The target is RNA polymerase subunit sigma-70.

Target sequence: MTEDIIFKLKKLRLFDTIIKSKKEELTSLKSGIQRSPKFTDEPKSDSDSNSTENLNIKIIDKAREIEKEISNLYDERSELVAMIDQLNDPIETAVLRLFYVNGMTWKEISIELNGHQKTFQNVRKTGIQNLISIYSQNIHFK

Starting minibinder sequence: SDEADRRVFEFIWRLAREVAAIPDDPGVPLPMLRAAEPLLSKLLGLGPSLSIPPEDARALERSLVQLILKLRRRIAAVRAASGEPPDQ

A model of the two together, with the target as the first chain:
């Protein structure tokens, strides 16, 4: 339980980069489908037709898989952010959002919030403890 | 938390394998290859912070470095074929 939320928060720091990479892959696959117009009206031999149709089916299936992965990442991110936003202390909310959602370093956070890195590292620790309580309440329905 | 870091390690390997699975095909668009490099670089930087066995950490580092270098060679080859200048 404690390790599960810690894992999810560490994964959250990667989401924007993962989503960007997957969106480019999706654009690439969709571009490949559009480049196969022979599939519509043009008369062709059956042997060429079967090979091209199988490739397009695989591309469409892969694209749908990627779309689902992106959707799942957005849903997971949204759920975690909503739990962070349930924290009572607005400083804890700010630090957890900047660190885990925005992916900032402690140096960047110290500049953004105008304070010492150690202060905000300690706020993160307290924020995690409080977030574990919220996560435990929500796990009953996951 | 060693368990959380172990799960992060396994997640990093999964992402690395997905990037390694990008077809070695001249038709793969440059933006797709370019988007993979920042991801791999971020994964490489994350590894040293994980509380995992040292030989696992070294294996991950070597694999990510090899994958980044291979990806950079692919990007350079695609640019050379299209006449595009190297990325600064």
């Amino acid at each position: 339980m404690t390790e599960d939320i810690i894992f999810k928060l560490k994964k959250l720091r990667l989401f924007d980069t993962i989503i960007k990479s997957k969106k480019e892959e999706l654009t690439s696959l969709k571009s490949g489908i559009q480049r196969s117009p022979k599939f519509t009206d043009e008369p062709k031999s059956d042997s060429d037709s079967n090979s091209t149709e199988n490739l397009n089916i695989k591309i469409i299936d892969k694209a749908r898989e990627i779309e689902k992965e992106i959707s799942n990442l957005y849903d997971e991110r949204s759920e975690l952010v909503a739990m962070i936003d349930q924290l009572n202390d607005p400083i804890e909310t700010a630090v957890l959002r900047l660190f885990y959602v925005n992916g900032m370093t402690w140096k960047e956070i110290s500049i953004e919030l105008n304070g010492h890195q150690k202060t905000f590292q300690n706020v993160r620790k307290t924020g995690i403890q409080n977030l574990i309580s919220i996560y435990s309440q929500n796990i009953h329905f996951k | 938390s060693d368990e959380a870091d172990r799960r992060v390690f396994e997640f990093i390997w999964r992402l690395a394998r997905e990037v390694a699975a990008i077809p070695d095909d001249p038709g793969v668009p440059l933006p797709m290859l370019r988007a993979a490099e920042p991801l791999l670089s971020k994964l490489l930087g994350l590894g040293p912070s994980l509380s995992i066995p040292p030989e696992d950490a070294r294996a991950l580092e070597r694999s990510l470095v090899q994958l980044i270098l291979k990806l950079r060679r692919r990007i350079a080859a695609v640019r050379a074929a299209s006449g595009e200048p190297p990325d600064q």

Every structure here, and every verdict on whether a change helps, harms or preserves binding, is computed rather than measured.

## Mutant 1: M32R and L43A

Q: In the binder's second helix, M32 rests against target E25 and S28, and L43 against target L14. In the computational model, do M32R and L43A tighten or loosen the complex?

A: They tighten the modelled complex greatly, and both are carried forward. R32 forms a salt bridge with target E25, while A43 only grazes L14. Binder A35 and L39 also pick up target K20 and I18, respectively. The new charge pair probably helps, though neither change is tested alone.

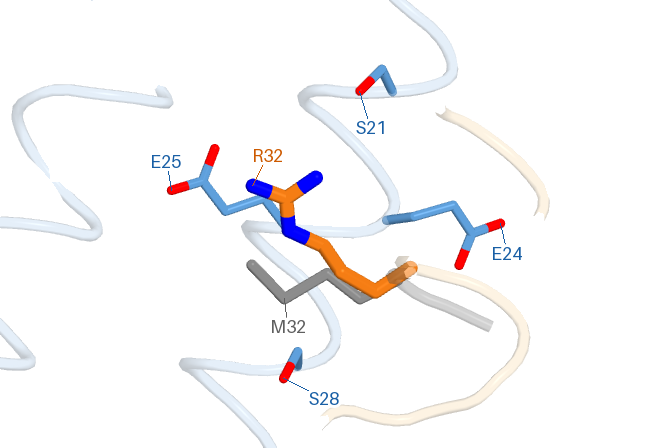
M32R beside target S21, E24, E25 and S28, with the old side chain gray, the new one orange and target residues blue. Each close-up shows one of several predicted models, with close polar atoms joined by dashes; the text goes by what most predictions agree on, which may be fewer bonds.

## Mutant 2: R7A and P29D

Q: Binder R7, in the first helix, forms a salt bridge with target D4 and lies against F7, while loop residue P29 meets target S28. If we swap in R7A and P29D, does the binder hold on any differently?

A: Yes, it is predicted to hold far less well than the best design so far, with no reliable placement on the target. Losing arginine's charge and reach is a plausible cause, but the two changes are not separated.

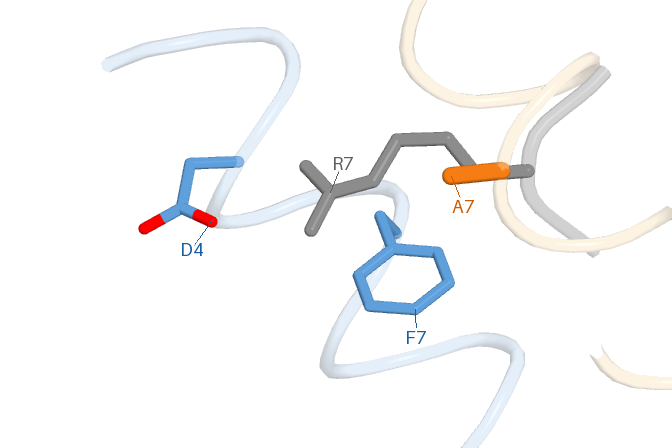
R7A beside target D4 and F7.

## Mutant 3: E3D and L39G

Q: Binder E3 touches the target's own E3, a like charge, and L39 in the second helix sits against target T17 and I18. Does combining E3D with L39G raise binding?

A: It doesn't; predicted binding falls sharply, and the bound arrangement is uncertain. Glycine removes a hydrophobic side chain and tends to weaken helices, so L39G is the likelier cause, although E3D may contribute.

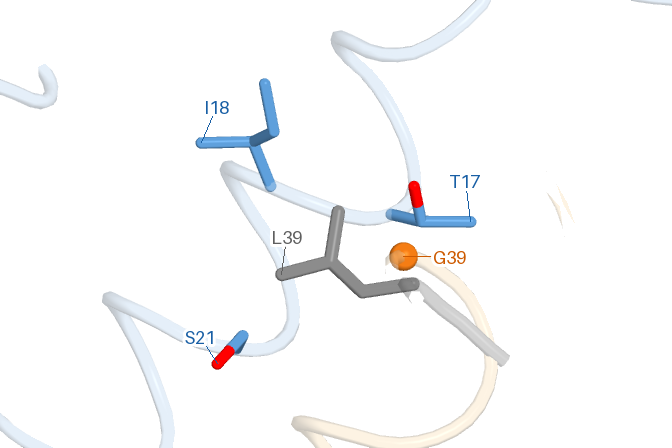
L39G laid onto the earlier design's pose, near target T17, I18 and S21.

## Mutant 4: F11L

Q: F11, in the binder's first helix, nestles among target K11, L14 and I18. Does F11L retain, exceed or fall short of the binding of the best design so far?

A: It falls far short in the prediction, leaving no dependable contacts to inspect. Leucine is hydrophobic too, but probably cannot cover this patch as the broad aromatic ring does.

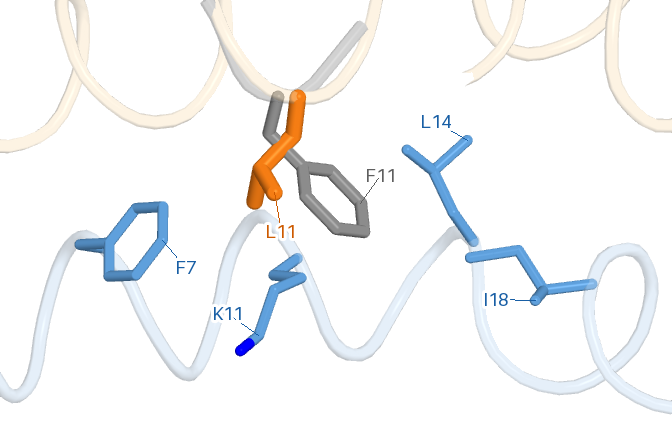
F11L overlaid on the earlier pose, with target F7, K11, L14 and I18.

## Mutant 5: F11M and P31E

Q: Binder F11 covers target K11, L14 and I18, while P31 in the second helix just brushes target E24. Do F11M and P31E tighten or loosen the modelled complex?

A: They loosen it severely, and the model finds no convincing fit. Like leucine, methionine lacks the ring this patch seems to favor. A glutamate near target E24 could also add repulsion.

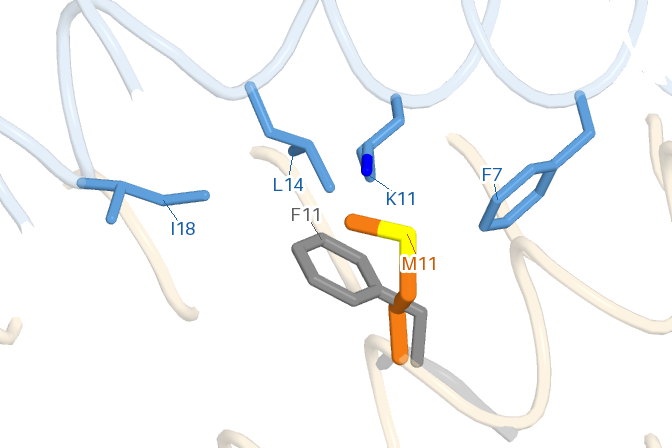
F11M overlaid on the earlier pose, with target F7, K11, L14 and I18.

## Mutant 6: F9M

Q: F9, in the binder's first helix, has no lasting contact with the target. If we swap in F9M, does the binder hold on any differently?

A: Yes, its predicted hold is much weaker and its position uncertain. Interface contacts don't explain this. The ring may support the binder's own fold.

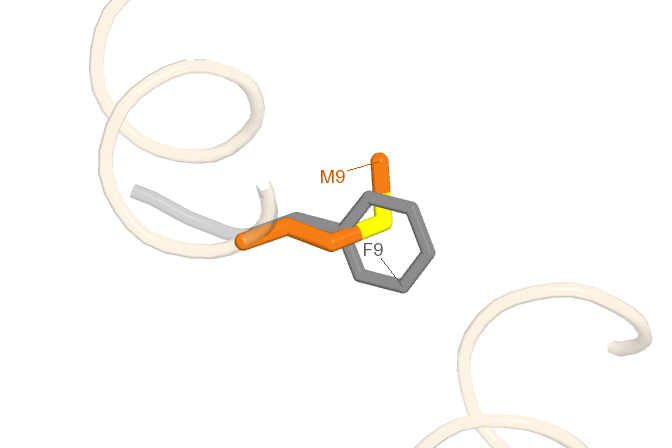
F9M laid onto the earlier pose, with no target residue close enough to draw.

## Mutant 7: L39Y

Q: Binder L39 fits against T17 and I18 on the target's helix. Does L39Y raise binding?

A: It doesn't; it greatly lowers predicted binding, and no trustworthy complex emerges. Tyrosine may be too bulky or too polar here. Together with the glycine-containing mutant, this suggests a space suited to a medium-sized hydrophobic side chain.

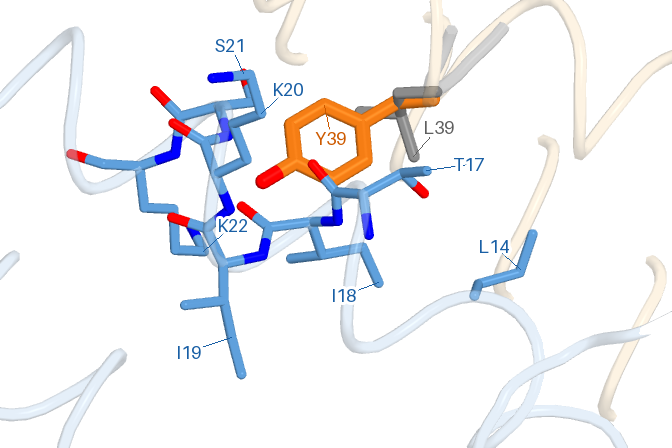
L39Y overlaid on the earlier pose, near target L14, T17, I18 and S21.

## Mutant 8: P29D and K42Q

Q: Binder P29 touches target S28. K42, in the second helix, contacts target L14 and G103, hydrogen-bonds to the G103 backbone and lies near the like-charged R13. Does a mutant with P29D and K42Q retain, exceed or fall short of the binding of the best design so far?

A: Its predicted binding falls far short, with no well-defined placement. This version of the binder may depend on lysine's contacts or on proline's stiffening of the loop, but the result cannot say which.

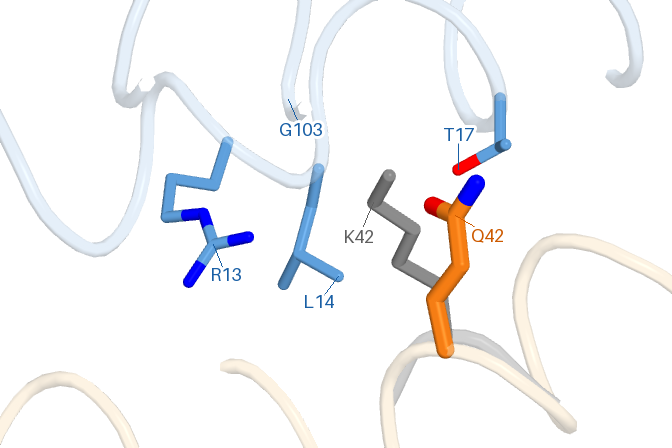
K42Q laid onto the earlier pose, with target R13, L14, T17 and G103.

## Mutant 9: D2K and A4L

Q: Early in the first helix, binder D2 grazes target E3. Binder A4 tucks against target E3, I6 and F7 and makes a backbone hydrogen bond to E3. Do D2K and A4L tighten or loosen the modelled complex?

A: They loosen it greatly, and the model cannot place the binder reliably. Leucine probably crowds a spot that suits alanine. The lysine may also be unfavorable at a helix's amino end, where negative charge is generally preferred.

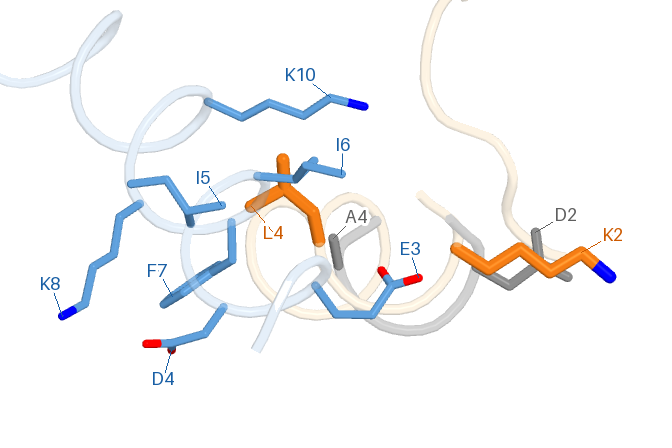
A4L and D2K overlaid on the earlier pose, near target E3, D4, I6, F7 and K10.

## Mutant 10: S63D

Q: S63 sits in the binder's third helix and makes no consistent contact with the target. If we swap in S63D, does the binder hold on any differently?

A: Yes, it is predicted to hold on far better, and S63D joins M32R and L43A in the best design so far. D63 has no consistent target contact either, so the contacts offer no explanation. An indirect effect on the binder's fold or overall charge is possible.

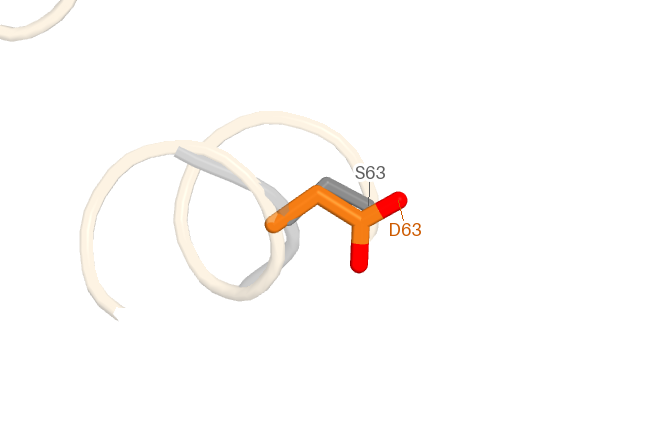
S63D, with no target residue near enough to show.

## Mutant 11: A4K and S49Q

Q: Binder A4 sits snugly against target E3, I6 and F7, while S49 in the second helix scarcely reaches target K10. Does combining A4K with S49Q raise binding?

A: It doesn't; computed binding drops steeply, and the new contacts are too uncertain to read. Both mutants that enlarge A4 fare badly, which suggests a lack of room, although each carries a second change.

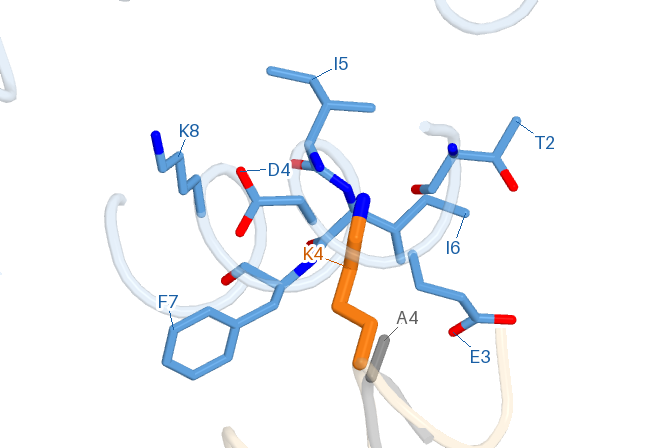
A4K laid onto the earlier pose, near target E3, D4, I6 and F7.

## Mutant 12: P48Q and S49E

Q: In the binder's second helix, P48 has no regular target partner and S49 only skims target K10. Does a mutant with P48Q and S49E retain, exceed or fall short of the binding of the best design so far?

A: It exceeds it in the prediction, and both changes are kept. E49 forms a salt bridge with target R13, while Q48 still has no regular partner. Binder L46 gains contact with target K10, and binder K42 trades its L14 contact and G103 hydrogen bond for contact with target T17. The salt bridge is a likely source of the gain, but replacing a helical proline could help too.

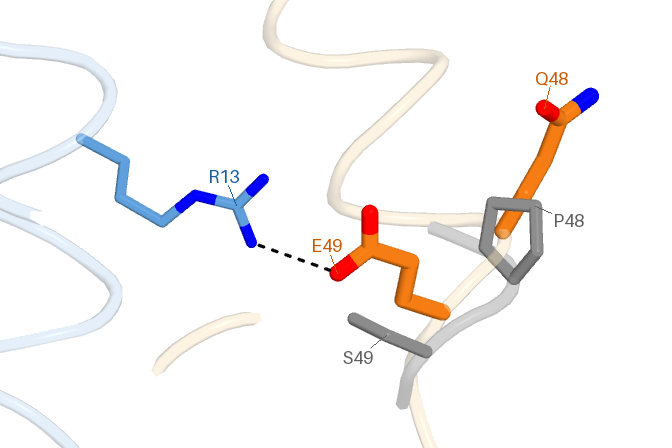
S49E and P48Q, shown with target R13.

## Mutant 13: P29D and K42Q

Q: Binder P29 still meets target S28, while K42 now leans on target T17. With S63D, P48Q and S49E in place, do P29D and K42Q tighten or loosen the modelled complex?

A: Neither; predicted binding is about the same, and the pair is not kept. D29 maintains the S28 contact, and Q42 both touches and hydrogen-bonds to T17. The same pair is very costly in mutant 8, so the intervening changes appear to make the binder less dependent on these positions.

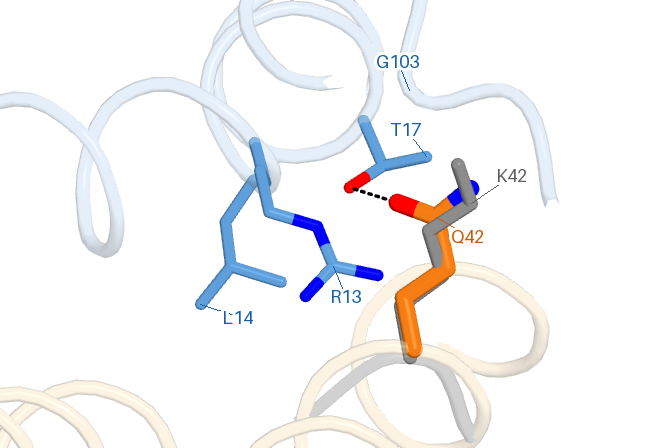
K42Q beside target R13, L14, T17 and G103.

## Mutant 14: A36R

Q: A36, in the binder's second helix, makes only glancing contact with target S21. If we swap in A36R, does the binder hold on any differently?

A: Yes, it loses much of its predicted hold, and no clear bound arrangement remains. A light contact need not mean spare room: arginine may collide with the target helix or be repelled by target K22.

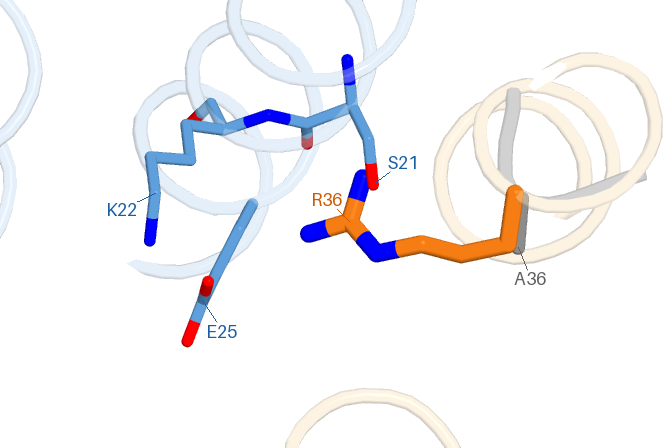
A36R overlaid on the earlier pose, with target S21, K22 and E25.

## Mutant 15: L46I

Q: L46, in the binder's second helix, lies against target K10 and L14. Does L46I raise binding?

A: It doesn't; predicted binding is essentially flat, so leucine stays. I46 touches target R13 and L14. Binder K42 leaves target T17 and regains its L14 contact and G103 hydrogen bond, close to the positive R13. The similar hydrophobic side chain probably serves as well because it still covers L14.

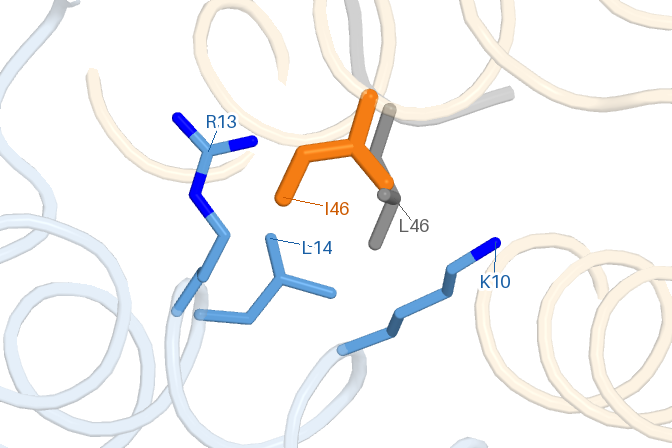
L46I beside target K10, R13 and L14.

## Mutant 16: E3H

Q: E3, in the binder's first helix, rests against target E3. Does E3H retain, exceed or fall short of the binding of the best design so far?

A: It retains about the same predicted binding and is not carried forward. H3 touches the same target glutamate, which suggests that this contact does not depend on a negative charge in the binder.

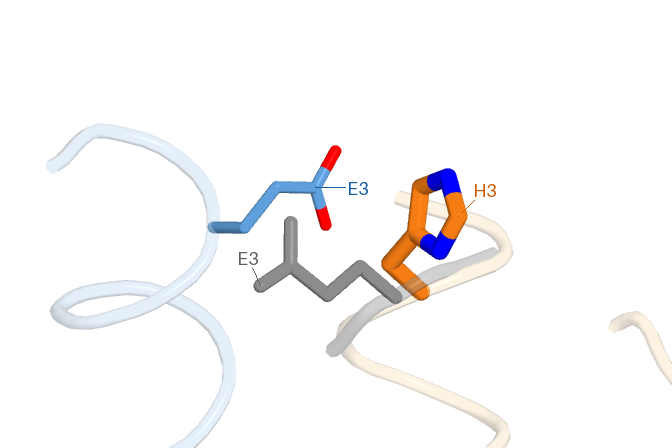
Binder change E3H beside target E3.

## What the predictions favor

The best design overall is mutant 12, which carries M32R, L43A, P48Q, S49E and S63D and is predicted to bind far better than the starting design.

Final sequence: SDEADRRVFEFIWRLAREVAAIPDDPGVPLPRLRAAEPLLSKALGLGQELSIPPEDARALERDLVQLILKLRRRIAAVRAASGEPPDQ

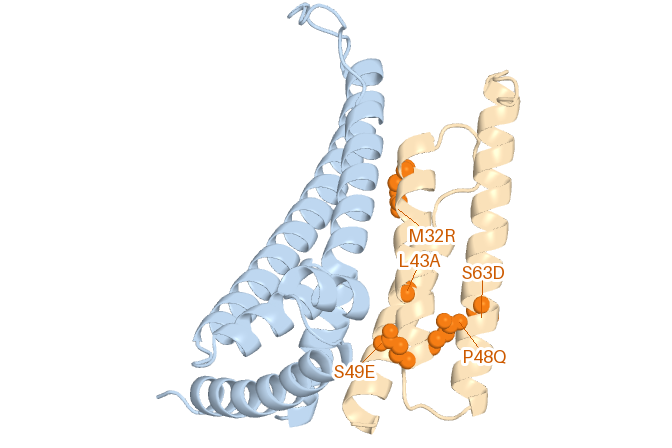
The whole final complex, with the target pale blue, the binder pale orange and side chains that differ from the start as orange spheres.

The predictions favor a binder that lays hydrophobic side chains from two helices along target F7, L14, T17 and I18. The clearest preferences are for phenylalanine over leucine at binder position 11 and leucine over tyrosine at 39. Binder V8 and L15 extend this surface, and either leucine or isoleucine serves at 46. Small alanine appears to suit positions 4 and 36.

Around that surface, the favored design pairs opposite charges: binder D5 with target K10, R7 with D4, E18 with K22, R32 with E25, and E49 with R13. The last two pairs accompany predicted gains, though no pair is tested in isolation. Away from the contacts, the predictions favor phenylalanine at binder position 9 and aspartate at 63.

Histidine is tolerated at binder position 3, while P29D with K42Q is tolerated only in the later design. The changes to avoid, on these predictions, are removing the ring at 9 or 11, adding bulk at 36 or 39, and probably enlarging A4 or stripping the side chain from R7 or L39.